The target was Ena/VASP-like protein: LSTSEQSICQARASVMVYDDASKKWVPIKPGQQGFSRINIYHNTANNTFRVVGVKLQDQQVVINYSIVKGLKYNQATPTFHQWRDARQVYGLNFASKEEATTFSNAMLFALNVLSSPDSGDESF

The starting binder was a nanobody (VHH), numbered sequentially along its chain, as was the target: EVQLVESGGGLVQPGRSLTLSCAASGFTISNYFLGWYRQAPGKQRELVAAIDSDLIYYRDSVKGRFTISRDNAKNSIYLQMNSLRPEDTALYYCAAQPLTSGKRYWGQGTQVTVSS

The predicted pose of the binder on its target:
Amino acid sequence: LSTSEQSICQARASVMVYDDASKKWVPIKPGQQGFSRINIYHNTANNTFRVVGVKLQDQQVVINYSIVKGLKYNQATPTFHQWRDARQVYGLNFASKEEATTFSNAMLFALNVLSSPDSGDESF
Amino acid sequence: EVQLVESGGGLVQPGRSLTLSCAASGFTISNYFLGWYRQAPGKQRELVAAIDSDLIYYRDSVKGRFTISRDNAKNSIYLQMNSLRPEDTALYYCAAQPLTSGKRYWGQGTQVTVSS
């Protein structure tokens, strides 16, 4: 964590990826079932955001994901949210609906900050 | 009909303060992502500060000098600008967007000029 990064939310969730071969959601790290503390960090020096998840049991980092402009965040259920990139579909299985709401509100805020028109953009 | 109207701009000397106001009509600001943006001549429009129900964002160059706020009863958003510098010179816009993806609405802008 650099001196320019600040957490904008914390929530507990299990971090999952979708395994196309087995058609199942599996832990993002093999053998690492259980909850992580998930933060969204904002780096104010370069206006970037990342999702960092640290396993509660052993403090290992299980996800360190840079949030990109245009990421499509899907609230599939009140406690399970997901997004995808070219390689994987990522899932967060939240410990509670309240934590899921806290995280999704922060994610949507981050995505709105990232969508600001910094060029002679499409809106003009 | 949705409308955002900015006011409070002007010509001021470096180190002075201004308060920008944005009166919203046609919607209730409480459920929106609200932002102040600025565009200097020849430059791209940039986000200066943003606020929603839970969170506040500031661009690094204004952090500690500018304060965004809102008054739900007056359906208005504010930008308190302290310790103004010549590089803060720009046309300042208020913008609103639903918290979920949706159309971003813009005001017409209010000019802030910081010069000796």

All structures and effects on binding reported here were computed, not measured.

Step 1 made the change F33Q in the binder's CDR1, where F33 had rested against the target's helical residues F109, N112 and V113. The calculation disfavored it, and the starting design remained the incumbent. No reliable pose emerged, but a polar amide was probably a poor substitute for a phenyl ring on this largely hydrophobic patch.

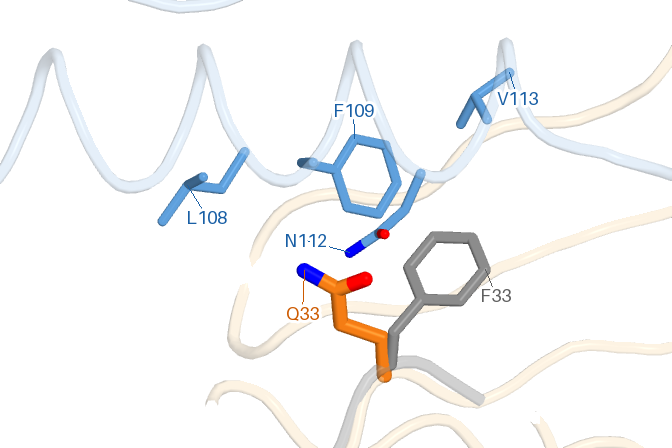
F33Q overlaid on the incumbent's pose, with the old side chain in gray, the new one in orange and target L108, F109, N112 and V113 in blue. Dashes in these pictures mark polar contacts in a single prediction; only those that persist from model to model count as bonds in the text.

Step 2, F33L, put leucine in place of the same ring on target F109, N112 and V113. This variant ranked lower than the incumbent. It could not be placed with confidence, and the loss suggested that hydrophobicity alone was insufficient here.

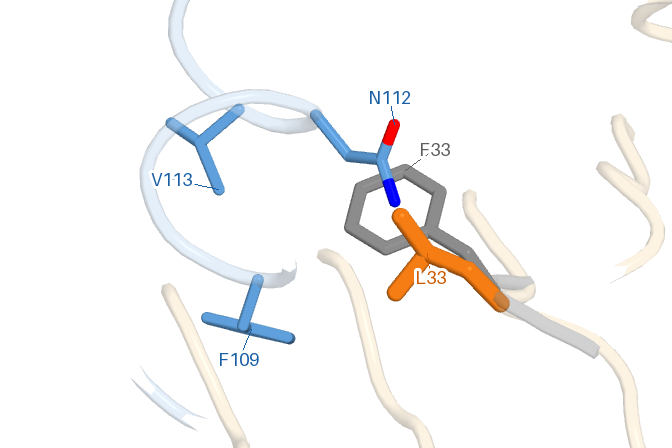
F33L overlaid on the incumbent's pose, beside target F109, N112 and V113.

Step 3 tested I51W in CDR2, where the isoleucine had only grazed target F109. The change was predicted to impair binding and was dropped. With the pose uncertain, no contact explained the loss.

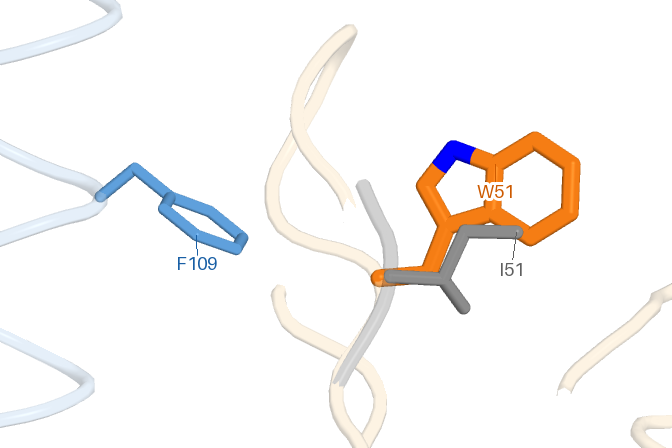
I51W overlaid on the incumbent's pose, near target F109.

Step 4, F33M, offered target F109, N112 and V113 a flexible thioether instead of the phenyl ring. A predicted loss followed, so F33 stayed. No dependable pose was found; like leucine, methionine may have lacked the flat shape this patch suited.

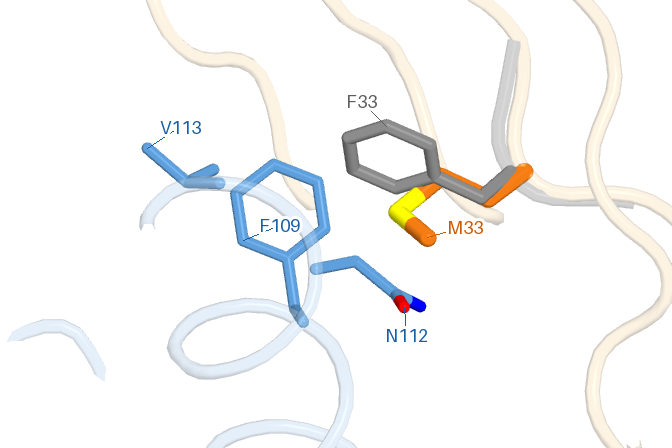
F33M overlaid on the incumbent's pose, with target F109, N112 and V113.

Step 5 introduced R104K in CDR3, where the arginine had hydrogen-bonded to target S115. The variant ranked lower and was set aside. Its placement was uncertain, but since lysine kept the charge, arginine's reach or bonding geometry may have mattered.

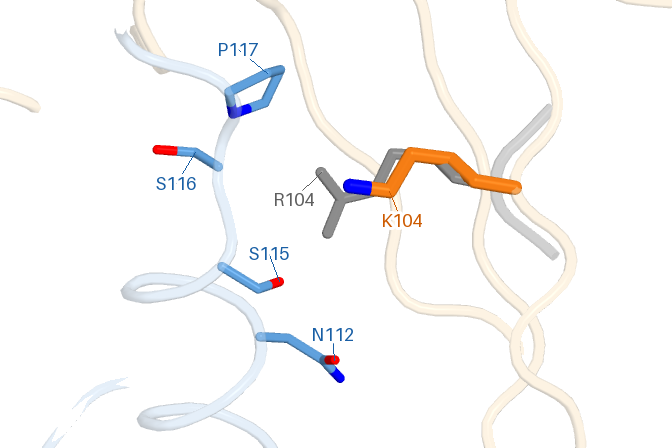
R104K overlaid on the incumbent's pose, near target N112, S115, S116 and P117.

Step 6 combined Q97K and P98L in CDR3. Q97 had lightly brushed target N112, and P98 had made no consistent contact. The pair was predicted to improve binding, and the variant became the incumbent. K97 hydrogen-bonded to target N112, while L98 still had no steady partner. Binder L99 now lay against target L108 and N112, and binder D60 hydrogen-bonded to target N47, although binder A50 and Y57 lost packing with target F109 and H42, respectively. Lysine's new bond or a loop freed from proline could have helped, but neither change was tested alone.

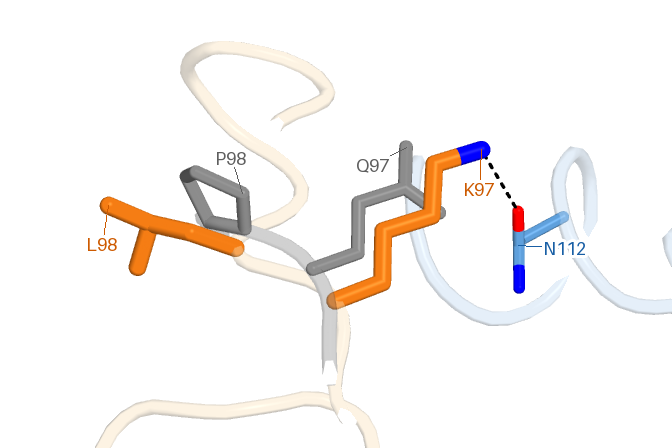
Q97K and P98L, with target N112.

Step 7 tried A50Y in CDR2, where the alanine had made only marginal contact with target F109. The calculation strongly disfavored it, and A50 was retained. There was no trustworthy pose, but the ring plausibly needed more room than was available.

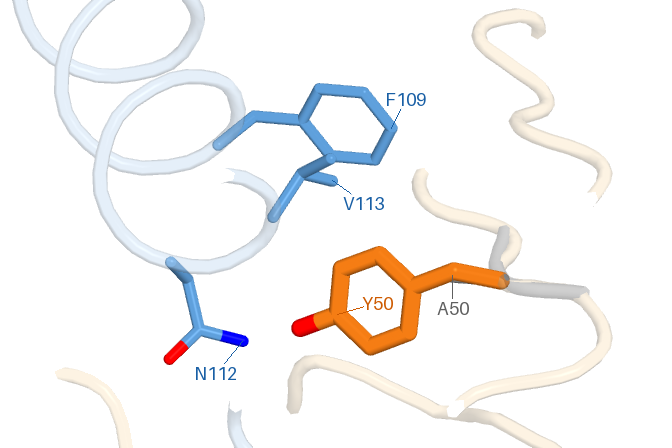
A50Y overlaid on the incumbent's pose, beside target F109, N112 and V113.

Step 8 made the change S53L at a CDR2 serine with no stable target contact. The variant ranked far lower and was not kept. It gave no convincing pose, leaving the cause unresolved.

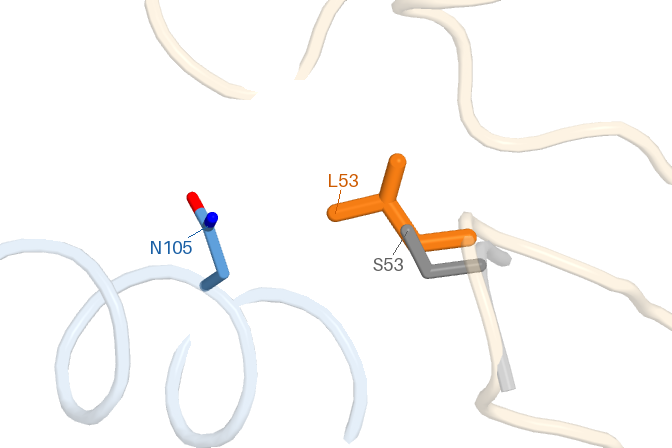
S53L, with target N105.

Step 9, F33W, enlarged the ring that lay against target F109, N112 and V113. The predicted loss was large, and the incumbent stood. Although the pose was unreliable, the indole may have been too bulky; together, the changes at this position suggested a close fit to phenylalanine.

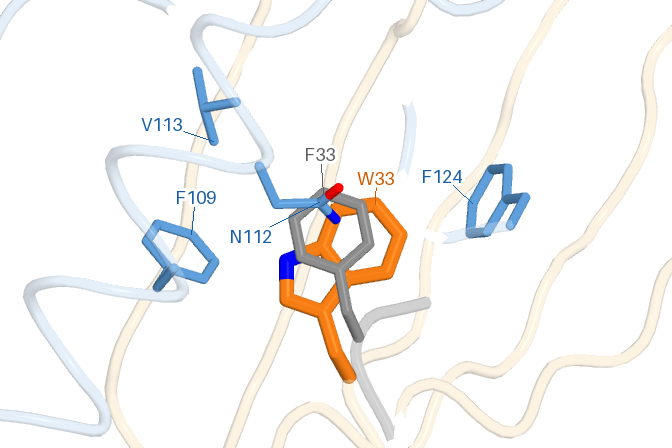
F33W, with target F109, N112, V113 and F124.

Step 10 tested K97Y, replacing the lysine that hydrogen-bonded to target N112. It was predicted to impair binding severely, so K97 stayed. The complex could not be modelled confidently, but a rigid ring was unlikely to reproduce the bond made by a flexible amine.

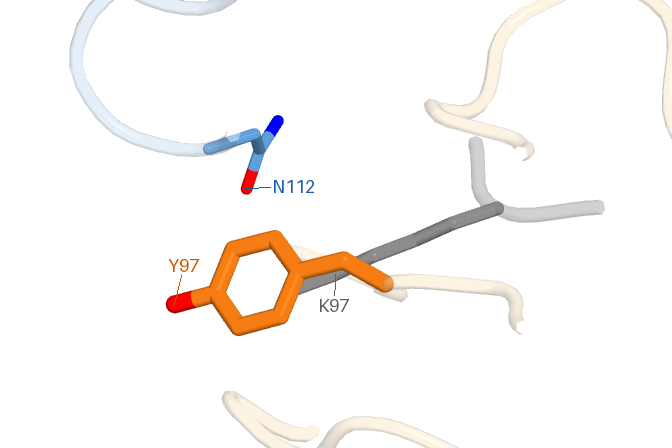
K97Y, with target N112.

Step 11 introduced D52Y in CDR2, where the aspartate had sat against target F109. The calculation favored the change, and it was carried forward. Y52 packed against target N105 and F109 and hydrogen-bonded to N105. The pose shifted: binder Y57 regained target H42 and binder K97 added packing with target N112, while the bond from binder D60 to target N47 disappeared. An aromatic ring probably suited the nonpolar F109 better than a carboxylate did, while also reaching farther along the helix.

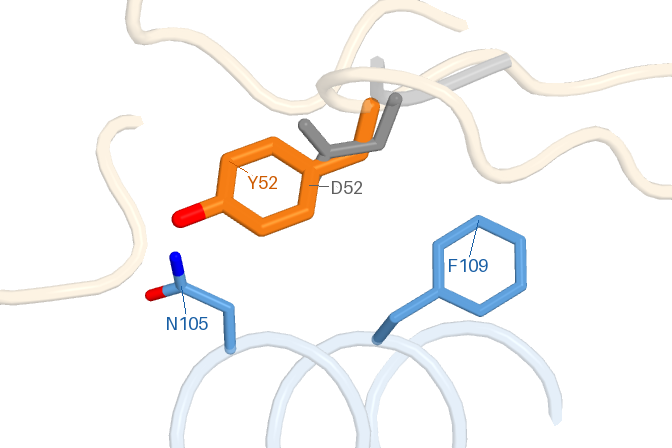
D52Y, with target N105 and F109.

Step 12 paired Y52V with G102S in CDR3. Y52 had engaged target N105 and F109, whereas G102 had just skimmed target D121. The variant ranked lower, and both changes were dropped. V52 kept F109 but lost N105, and S102 only grazed target G120 and D121. Binder R104 gained a salt bridge to D121, and binder L99 traded packing with target N112 for a backbone hydrogen bond. Valine's shorter reach was a plausible cause, though it was not isolated.

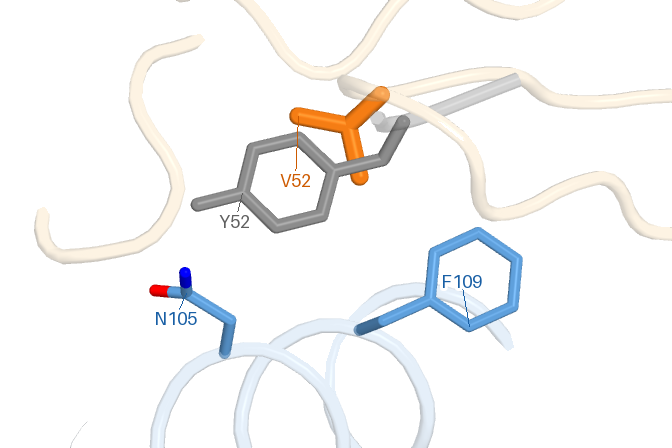
Y52V, with target N105 and F109.

Step 13 made the change Y57T in CDR2. The tyrosine had spanned the target's strand residues H42 and N47 and helical residues F109 and V113. A large predicted loss resulted, and Y57 was retained. T57 still touched F109 and V113 and hydrogen-bonded to H42, but no longer packed against either strand residue. The new bond apparently could not replace the ring's broad coverage.

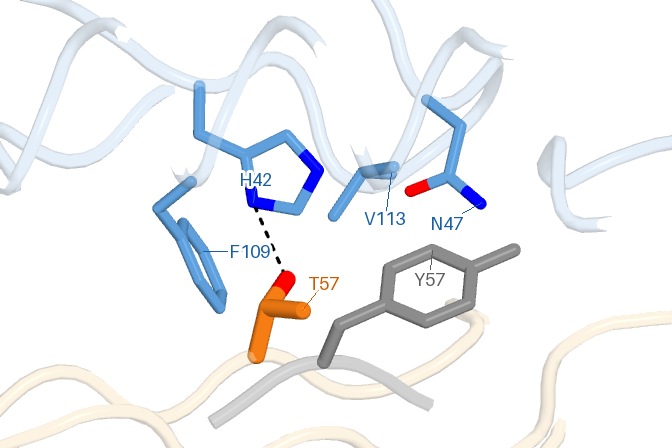
Y57T, with target H42, N47, F109 and V113.

Step 14 combined A50M and I56W at CDR2 positions that had each scarcely reached target F109. The pair was strongly disfavored by the calculation and discarded. M50 packed against target F109 and N112, while W56 merely brushed target Q6, H42 and F109. In a shifted pose, binder F33 exchanged target V113 for L108, binder Y57 lost target H42, and binder L99 lost target L108. Added bulk from either change may have displaced these established contacts.

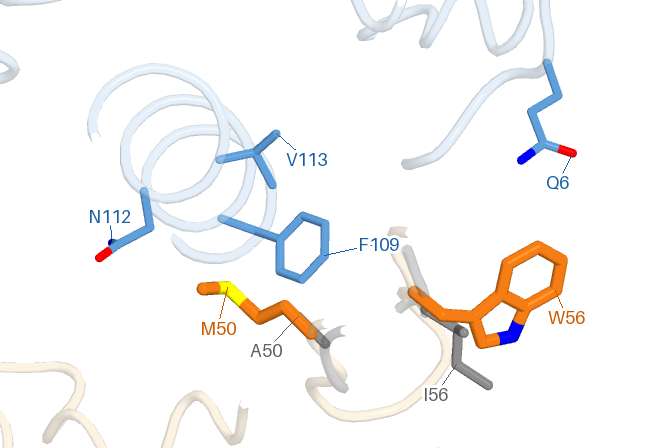
A50M and I56W, with target Q6, F109, N112 and V113.

Step 15 applied S53L to the current incumbent, in which the serine still lacked a steady contact. The result was a predicted gain, and the change was kept. L53 packed against target N105, while binder Y52 lost its hydrogen bond to that residue. The background differed from that of step 8 only by D52Y, so the tyrosine, or the pose shift accompanying it, probably positioned leucine to pack usefully.

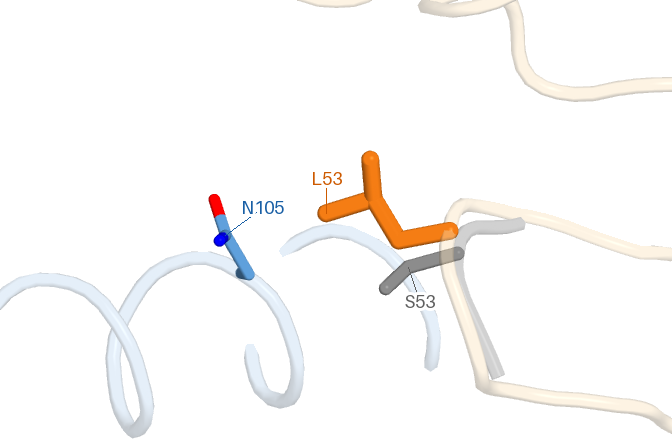
S53L, with target N105.

Step 16 tested Y52K with L99F. Y52 had lain against target N105 and F109, and L99 in CDR3 against target L108 and N112. The variant ranked far below the incumbent and was not kept. No credible pose was obtained; a charge beside F109, crowding near L108, or both could have been responsible.

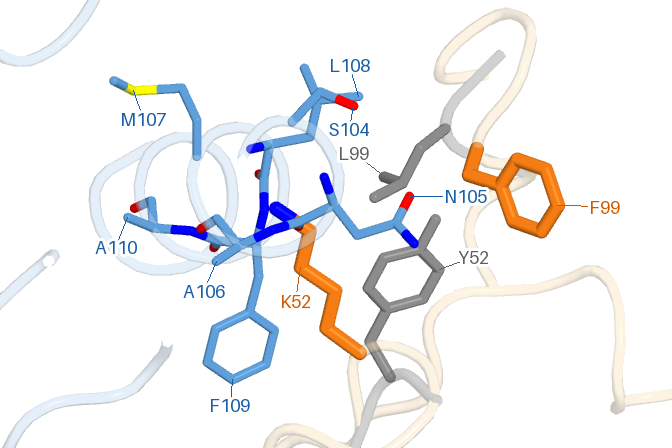
Y52K and L99F overlaid on the incumbent's pose, along target residues S104 to A110.

The best design overall came from step 15 and carried D52Y, S53L, Q97K and P98L. It ranked far higher than the starting design, and its interface was predicted with moderate confidence.

Its sequence was: EVQLVESGGGLVQPGRSLTLSCAASGFTISNYFLGWYRQAPGKQRELVAAIYLDLIYYRDSVKGRFTISRDNAKNSIYLQMNSLRPEDTALYYCAAKLLTSGKRYWGQGTQVTVSS

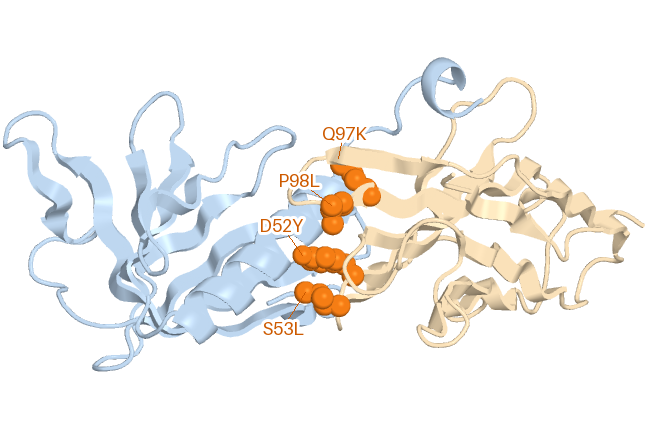
The whole final complex, with the target in pale blue, the binder in pale orange and side chains differing from the start as orange spheres.

The predictions favored a binder that covered the target's helical surface from N105 to V113, surrounding F109 with aromatic and aliphatic side chains. On the binder, they preferred phenylalanine at 33, tyrosine at 57 to bridge helix and strands, and tyrosine at 52 to reach target N105, with leucine at 53 favored only once Y52 was present. Lysine at 97, introduced with L98, supplied a hydrogen bond to target N112. Binder L55 covered target I8, A106 and F109, and binder L99 met target L108 and N112. In the framework, L47 touched target V113, while Y37, R45 and W106 gathered around target P117. The calculation disfavored every replacement tried for binder F33, Y57, K97 and R104, added bulk at 50 or 51, and the paired changes that placed valine or lysine at 52.